Researcher: How does a nanobody hold a site that mixes greasy helical side chains with charged groups and loops? Burying the former is favorable, but burying a charge without a partner is costly. The target is a HEPN domain-containing protein from Chloroflexota.

Target sequence: MNSRHTWQQEYQSEIEHAELARLNGNAGMARVCARRAAGIVIGEYLARHGYSKLTHSAYDRIALFNRLPEVDQGLKIIAQHFLLKVNKNHEFAQDLDLIKDAQILKKTLLTNEN

Starting nanobody: QVQLVESGGGLVQPGGSLRLSCAASGFTFIIIRMGWYRQAPGKQRELVARFYTVGVTDYADSVKGRFTISGDNAKNTVYLQMNSLKPEDTAVYYCNALAALDPTGLNVGSYWGQGTQVTVSS

The predicted pose of the binder on its target:
């Protein structure tokens, strides 16, 4: 099985599910699906750059990603958006677009050459 | 204290062009994105274009092909080139900046300019 096709299909599925959830007013599911999409992208990036991808946790992947000195600070901060809690601290959540954030990570971190 | 200084609005005939600019200052860490929103009387504020400092742009469908957003990260400034203007583009245009307030990225602020009027009329 071609691993590139596997992660791309899973990423696309999570993006589509996130978009449908948002359209249906289910912000919680939209956030969950967008975080899964970001985890898939960061996991593939880490694997391409010789880091372990044994963990399935988006939180662990983002933690490792944020320690990499070669990664642009703006991308690290975009990745941290997926860890924000849904409570009073998310009063600014309306200004965040987690689906777009996941798409930016994919576009910036992974070339379409693969 | 974050400040957004907008310029470039005005009155123009249909088919004309305007260039908006917005410069950000006073932020405590880094700007993640800057962009333009617009609000016509009696309507909700809507996205026009966003510029992420990592180089990615985003446009509303209604302005694609006519408007171009660009940025100068060294000056924390974005520009909106508006071509082929239509009467339905008439609105107050607001600059917006999304900034991280510290390196953790968990402390994010959204800041708005005062708005600049764009009027497209014969």
């Amino acid at each position: 099985m071609n691993s590139r096709h596997t992660w791309q299909q899973e990423y696309q599925s999570e993006i589509e599910h996130a978009e449908l959830a948002r359209l249906n007013g289910n912000a919680g599911m939209a956030r969950v699906c967008a975080r899964r999409a970001a985890g898939i992208v960061i996991g593939e990036y880490l694997a391409r750059h010789g880091y372990s991808k044994l963990t399935h946790s988006a939180y662990d992947r983002i933690a490792l990603f944020n320690r990499l000195p070669e990664v642009d600070q703006g991308l690290k901060i975009i990745a941290q958006h997926f860890l924000l809690k849904v409570n009073k601290n998310h009063e600014f959540a309306q200004d965040l677009d987690l689906i777009k954030d996941a798409q930016i990570l994919k576009k910036t971190l992974l070339t379409n050459e693969n | 204290q974050v400040q957004l200084v907008e310029s470039g609005g005005g009155l123009v005939q249909p088919g004309g062009s305007l260039r908006l600019s917005c410069a950000a200052s006073g932020f405590t860490f880094i700007i993640i994105r800057m962009g333009w929103y617009r609000q016509a009387p009696g309507k909700q504020r809507e996205l026009v274009a966003r510029f992420y400092t990592v180089g990615v742009t985003d446009y509303a469908d209604s302005v694609k092909g006519r408007f171009t957003i660009s940025g100068d990260n060294a000056k924390n400034t974005v520009y909106l080139q508006m071509n082929s203007l239509k009467p339905e583009d008439t609105a107050v245009y607001y600059c917006n900046a999304l900034a991280a307030l510290d390196p953790t990225g968990l402390n994010v602020g959204s800041y708005w300019g005062q708005g600049t009027q764009v009027t497209v009329s014969s």

Modeller: Every structure and every effect on binding here is computed, not measured. Numbering runs sequentially along each chain, without an antibody scheme. Each candidate is built on the running best and compared with it.

Researcher: The nanobody's Arg50, in CDR2, forms a salt bridge with target Asp97. Does Arg50Val confer improved recognition of the target?

Modeller: No, predicted recognition worsens, and no reliable binding pose emerges. Valine is short and neutral, so the aspartate presumably loses its partner.

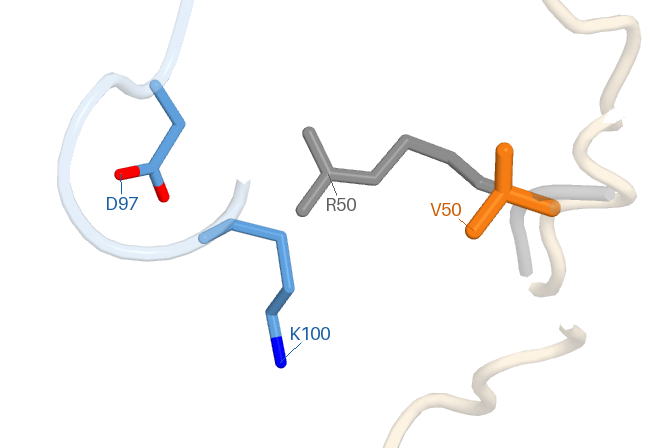
Arg50Val near target Asp97 and Lys100, with the old side chain gray, the new one orange and target residues blue. Dashes in these pictures mark polar contacts in a single prediction; only those that persist from model to model count as bonds in the text.

Researcher: Thr28, in CDR1, has no consistent contact with the target. Does Thr28Ile compromise recognition?

Modeller: Yes, predicted recognition is compromised, and the complex becomes uncertain. The contacts don't explain this, so the starting design stands without a clear reason why.

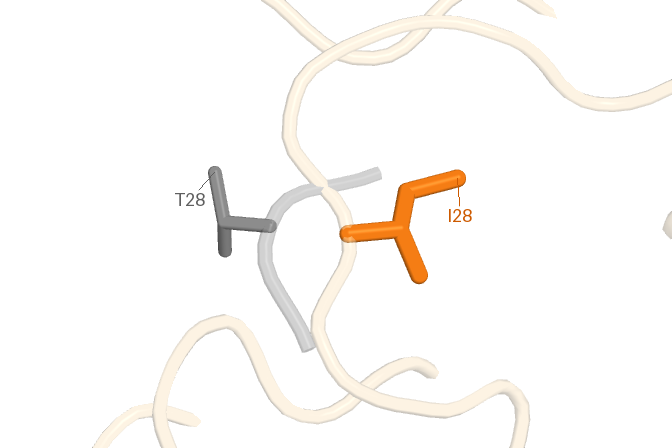
Thr28Ile, with no target residue close enough to be drawn.

Researcher: Val56, in CDR2, rests against the target's helical Ile104. Does Val56His sacrifice binding strength?

Modeller: Yes, predicted strength falls, with no dependable placement of the nanobody. A larger, polar ring probably suits that isoleucine less well than a compact hydrocarbon does.

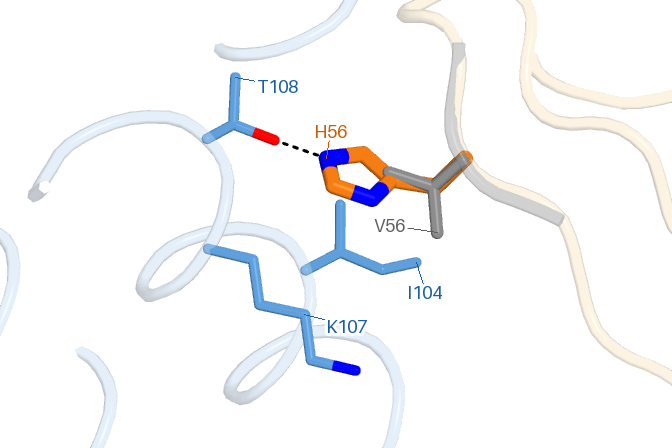
Val56His beside target Ile104, Lys107 and Thr108.

Researcher: Asp58, also in CDR2, lies against target Lys100 and forms a salt bridge with it. Does Asp58Glu improve recognition?

Modeller: No, computed recognition worsens and the pose is unresolved. The charge is unchanged, which suggests that reach matters: an extra methylene may misplace the carboxylate.

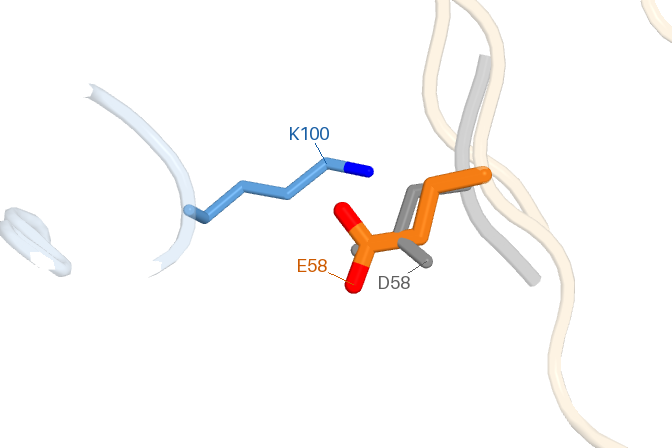
Asp58Glu beside target Lys100.

Researcher: Ile30, in CDR1, touches target Gln73 and Ile77. Does Ile30Val compromise recognition?

Modeller: Yes, the prediction is worse and offers no trustworthy pose. Valine keeps the branching but is a carbon shorter, perhaps too short to cover this stretch of helix.

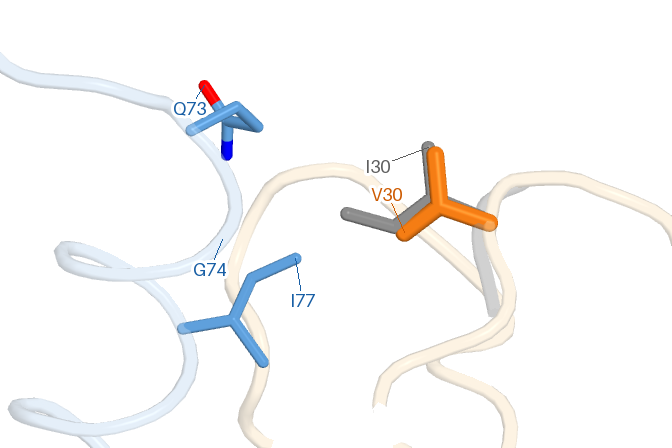
Ile30Val near target Gln73, Gly74 and Ile77.

Researcher: At that same contact with target Gln73 and Ile77, does Ile30Gly sacrifice strength?

Modeller: Yes, expected strength drops, again without a settled complex. Glycine removes the side chain and loosens the backbone. Both substitutions suggest that this position needs nonpolar bulk, and the starting design remains the running best.

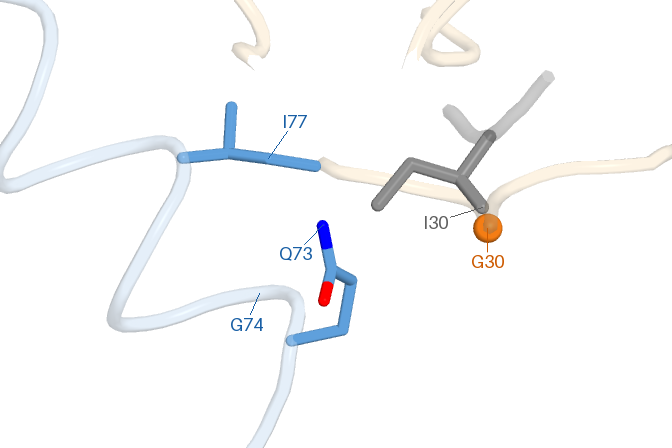
Ile30Gly near target Gln73, Gly74 and Ile77.

Researcher: In CDR3, Leu106 leans on target Gln80, while Val108 only grazes target His81 and Phe92. Does Leu106Arg + Val108Thr confer improved recognition?

Modeller: No, predicted recognition worsens, and the nanobody has no convincing position. Both substitutions make the loop more polar, but this pairing cannot show whether either is harmful alone.

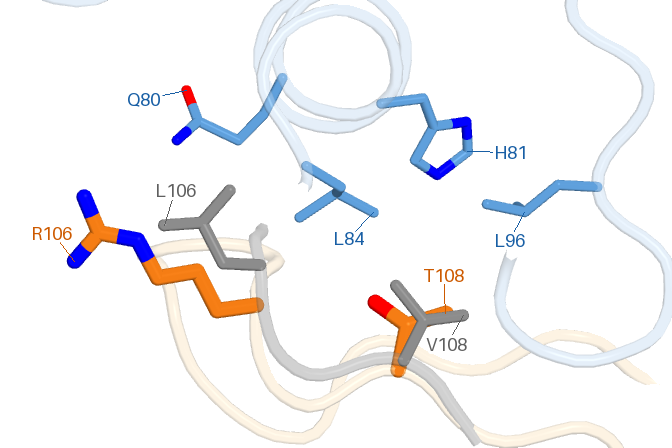
Leu106Arg + Val108Thr near target Gln80, His81, Leu84 and Leu96.

Researcher: Ala100, in the nanobody's CDR3, sits against target Ile77, and Val108 still skims target His81 and Phe92. Does Ala100Ser + Val108Thr compromise recognition?

Modeller: No, predicted recognition improves, and this candidate becomes the running best. Ser100 keeps the contact with Ile77, while the nanobody's Thr108 lies against His81 and hydrogen-bonds to it. Threonine has roughly valine's shape with a hydroxyl replacing a methyl, which plausibly suits a histidine neighbor. The credit belongs to the pair, however, since neither substitution is isolated.

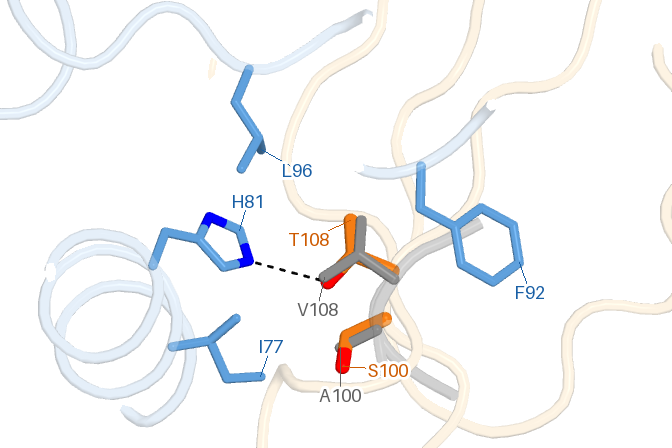
Ala100Ser + Val108Thr near target Ile77, His81, Phe92 and Leu96.

Researcher: Gly109, in CDR3, just brushes the target's loop residue Phe92. Does Gly109Lys sacrifice binding strength?

Modeller: No, modelled strength improves, so Lys109 is carried forward. Yet it makes no lasting target contact. The nanobody's Ile30 also loses touch with target Gln73, and its Ser110 gives up both packing and a hydrogen bond with target Asp95. The contacts don't account for the gain; replacing a flexible glycine might steady the loop.

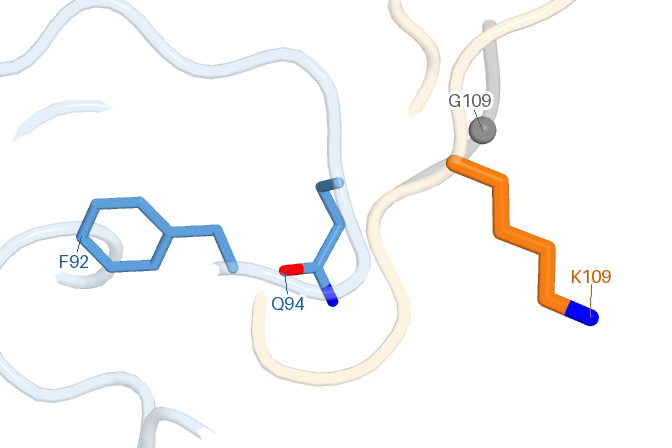
Gly109Lys near target Phe92 and Gln94.

Researcher: Leu98, in CDR3, nestles against the target's Leu96. Does Leu98Val improve recognition?

Modeller: No, predicted recognition is far worse, with no credible pose. Valine is still hydrophobic, but it is shorter and branches nearer the backbone, so it probably cannot reach the target leucine as well.

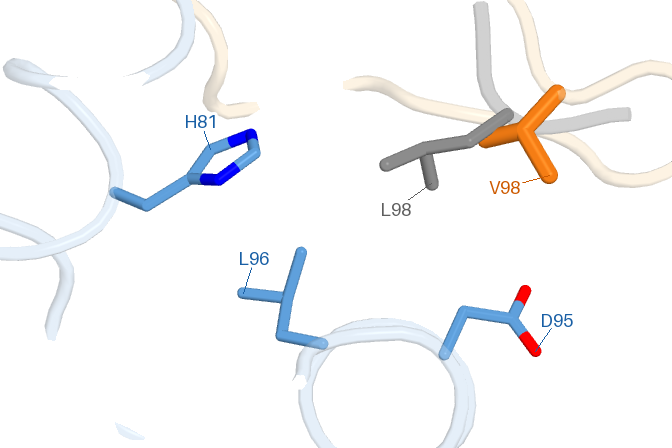
Leu98Val near target His81, Asp95 and Leu96.

Researcher: Arg33, in CDR1, hydrogen-bonds to the backbone of target Asp95 and here also forms a salt bridge with it. The nanobody's Thr108 has its packing and hydrogen bond with target His81. Does Arg33Tyr + Thr108Val compromise recognition?

Modeller: Yes, severely in the prediction, and no clear arrangement of the complex remains. Tyrosine lacks arginine's charge, and valine lacks the hydroxyl. Either loss could matter, and their shares cannot be separated.

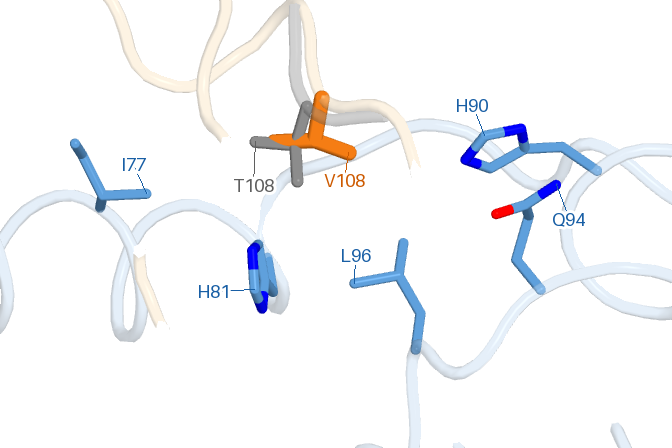
The Thr108Val part of this candidate, near target Ile77, His81, His90, Gln94 and Leu96.

Researcher: In the running best, the nanobody's Leu106 now rests on target Leu84. Does Leu106Arg alone sacrifice strength?

Modeller: No, predicted strength improves, making this the running best. Arg106 has only glancing contact with target Gln80 and Leu84, so no new bond explains the gain. A long side chain with a water-friendly tip may suit the rim of the interface. The same substitution appears in an earlier, poorer candidate lacking Ser100 and Lys109, so its value seems to depend on the surrounding loop.

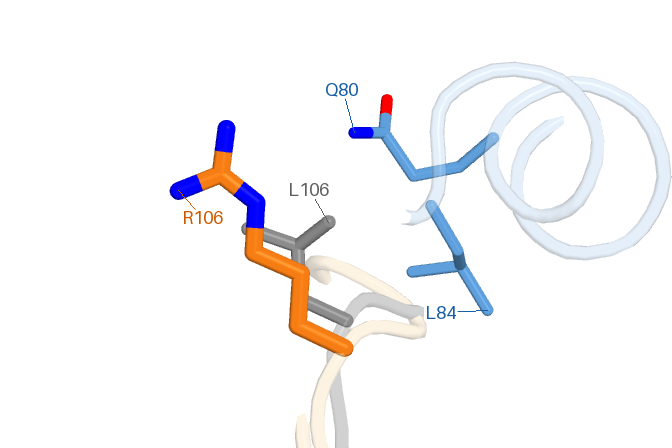
Leu106Arg beside target Gln80 and Leu84.

Researcher: Ile30 is touching target Gln73 again, and the nanobody's Thr108 still lies against target His81 with its hydrogen bond. Does Ile30Met + Thr108Ile confer improved recognition?

Modeller: No; predicted recognition is about the same, and neither substitution is kept. Met30 retains Gln73, consistent with a need for bulk there. Ile108 loses the hydrogen bond but packs against target His81 and Phe92. The nanobody's Val54 also gains contact with target Ile78, and its Arg106 with target Leu84. Added packing may offset the lost bond, though the two substitutions could mask each other.

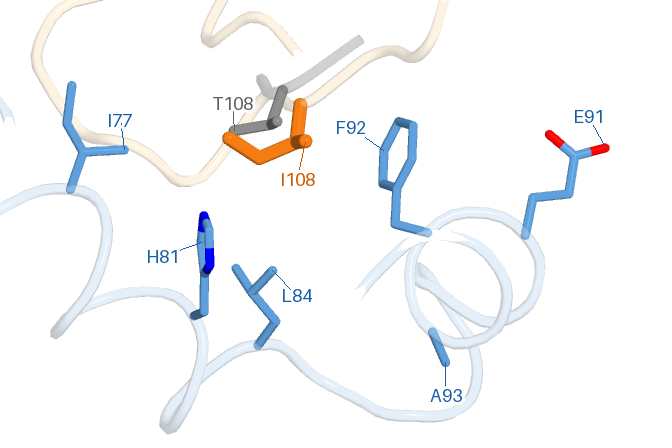
The Thr108Ile part of this candidate, near target Ile77, His81, Leu84 and Phe92.

Researcher: Ser110, in CDR3, now makes only faint contact with target Asp95. Does Ser110Arg compromise recognition?

Modeller: Yes, computed recognition is far worse. Arg110 does pack against Asp95 and form a salt bridge with it, and the nanobody's Asp58 no longer sits close to the like-charged target Asp97. Both changes look favorable, so the contacts don't explain the loss. One possibility is that Arg110 competes with the nanobody's Arg33 around the same aspartate.

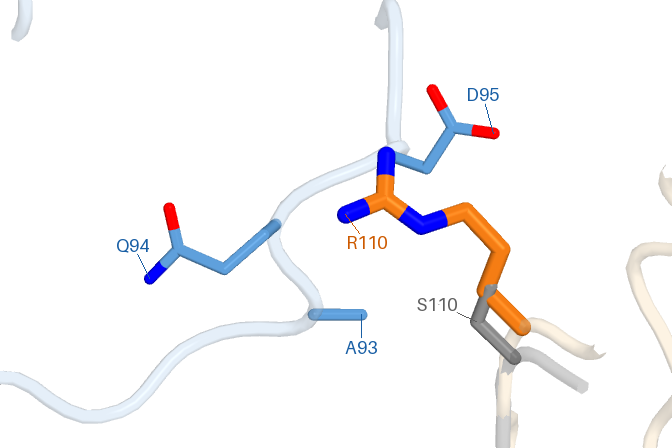
Ser110Arg near target Ala93, Gln94 and Asp95.

Researcher: Arg33 holds the backbone of target Asp95 by a hydrogen bond, and the nanobody's Thr108 touches and bonds to target His81. Does Arg33Asn + Thr108Val sacrifice strength?

Modeller: Yes, predicted strength falls sharply, leaving the pose undetermined. Asparagine can donate hydrogen bonds, but is neutral and probably too short to stand in for arginine. Both Arg33 replacements come with Thr108Val, however, so neither isolates the arginine's role.

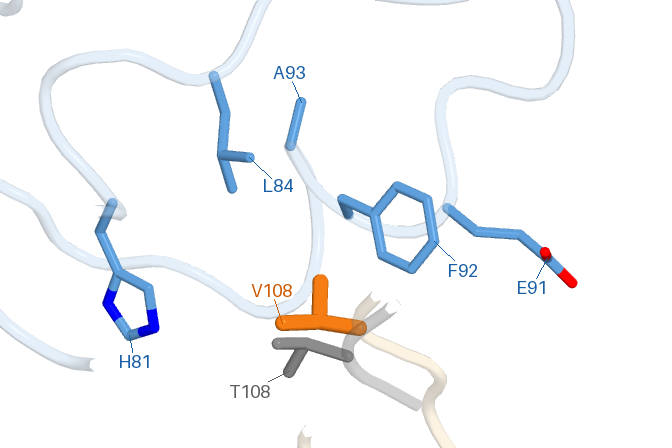
The Thr108Val part of this candidate, near target His81, Leu84, Glu91 and Phe92.

Researcher: Phe29, in CDR1, lies across target Gln73 and Ile77. Does Phe29Trp improve recognition?

Modeller: No, modelled recognition is much worse. Trp29 loses Ile77 and scarcely meets Gln73. The nanobody's Gly105 gains a backbone hydrogen bond to target Gln80, and its Asp58 moves clear of target Asp97, without making up the difference. The larger ring system probably cannot sit against the helix as phenylalanine does.

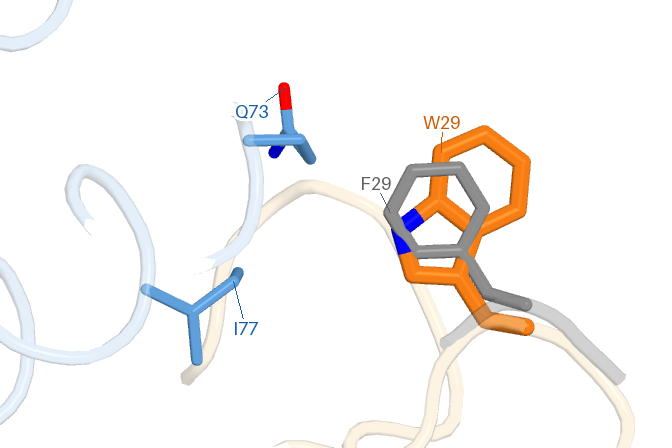
Phe29Trp beside target Gln73 and Ile77.

Researcher: The nanobody's Arg106 lightly brushes target Gln80 and Leu84. Does Arg106Val compromise recognition?

Modeller: Yes, by a wide margin in the prediction. Val106 instead makes a backbone hydrogen bond to target Gln94, suggesting that the loop has shifted. Leucine and arginine are both longer and unbranched at the beta carbon, so valine's shape may favor a less suitable loop conformation.

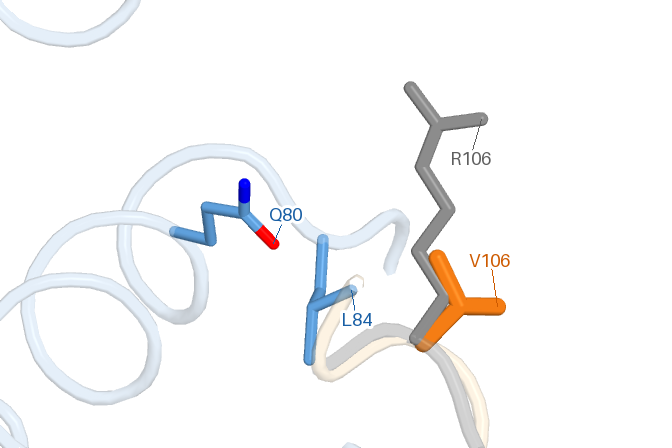
Arg106Val near target Gln80 and Leu84.

Researcher: Which design is best overall?

Modeller: The one carrying Ala100Ser + Leu106Arg + Val108Thr + Gly109Lys, all in CDR3. It is predicted to bind far better than the start, although confidence in its interface is only moderate.

Its sequence: QVQLVESGGGLVQPGGSLRLSCAASGFTFIIIRMGWYRQAPGKQRELVARFYTVGVTDYADSVKGRFTISGDNAKNTVYLQMNSLKPEDTAVYYCNALASLDPTGRNTKSYWGQGTQVTVSS

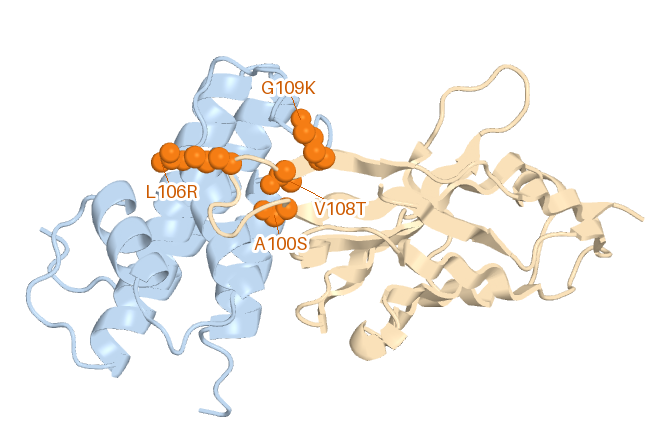
The whole final complex, with the target pale blue, the nanobody pale orange and the side chains that differ from the start shown as orange spheres.

Researcher: What does this target want from a binder?

Modeller: The predictions favor closely fitted nonpolar side chains. The nanobody's Phe29 and Ile32 cover target Ile77, with Ile30, or perhaps a similarly bulky residue, against target Gln73. Its Tyr52 and compact Val56 meet target Ile104, and its Val54 meets target Leu75. Leucine is preferred at nanobody position 98, although its contact with target Leu96 is not evident in the final model.

They also favor polar partners of suitable reach: the nanobody's Arg50 for target Asp97, its Asp58 for target Lys100 and, less certainly, its Arg33 for the backbone of target Asp95. In CDR3, the preferred combination is a small Ser100 against target Ile77, Thr108 bonding to target His81, and long, basic side chains at 106 and 109 that hardly engage the target. Isoleucine may also serve at 108.

On the nanobody, the predictions argue against shrinking positions 30 or 98, enlarging 29, 56 or 58, or removing the charge at 50. They also disfavor isoleucine at 28, valine at 106 and arginine at 110, where even a new salt bridge accompanies weaker predicted binding.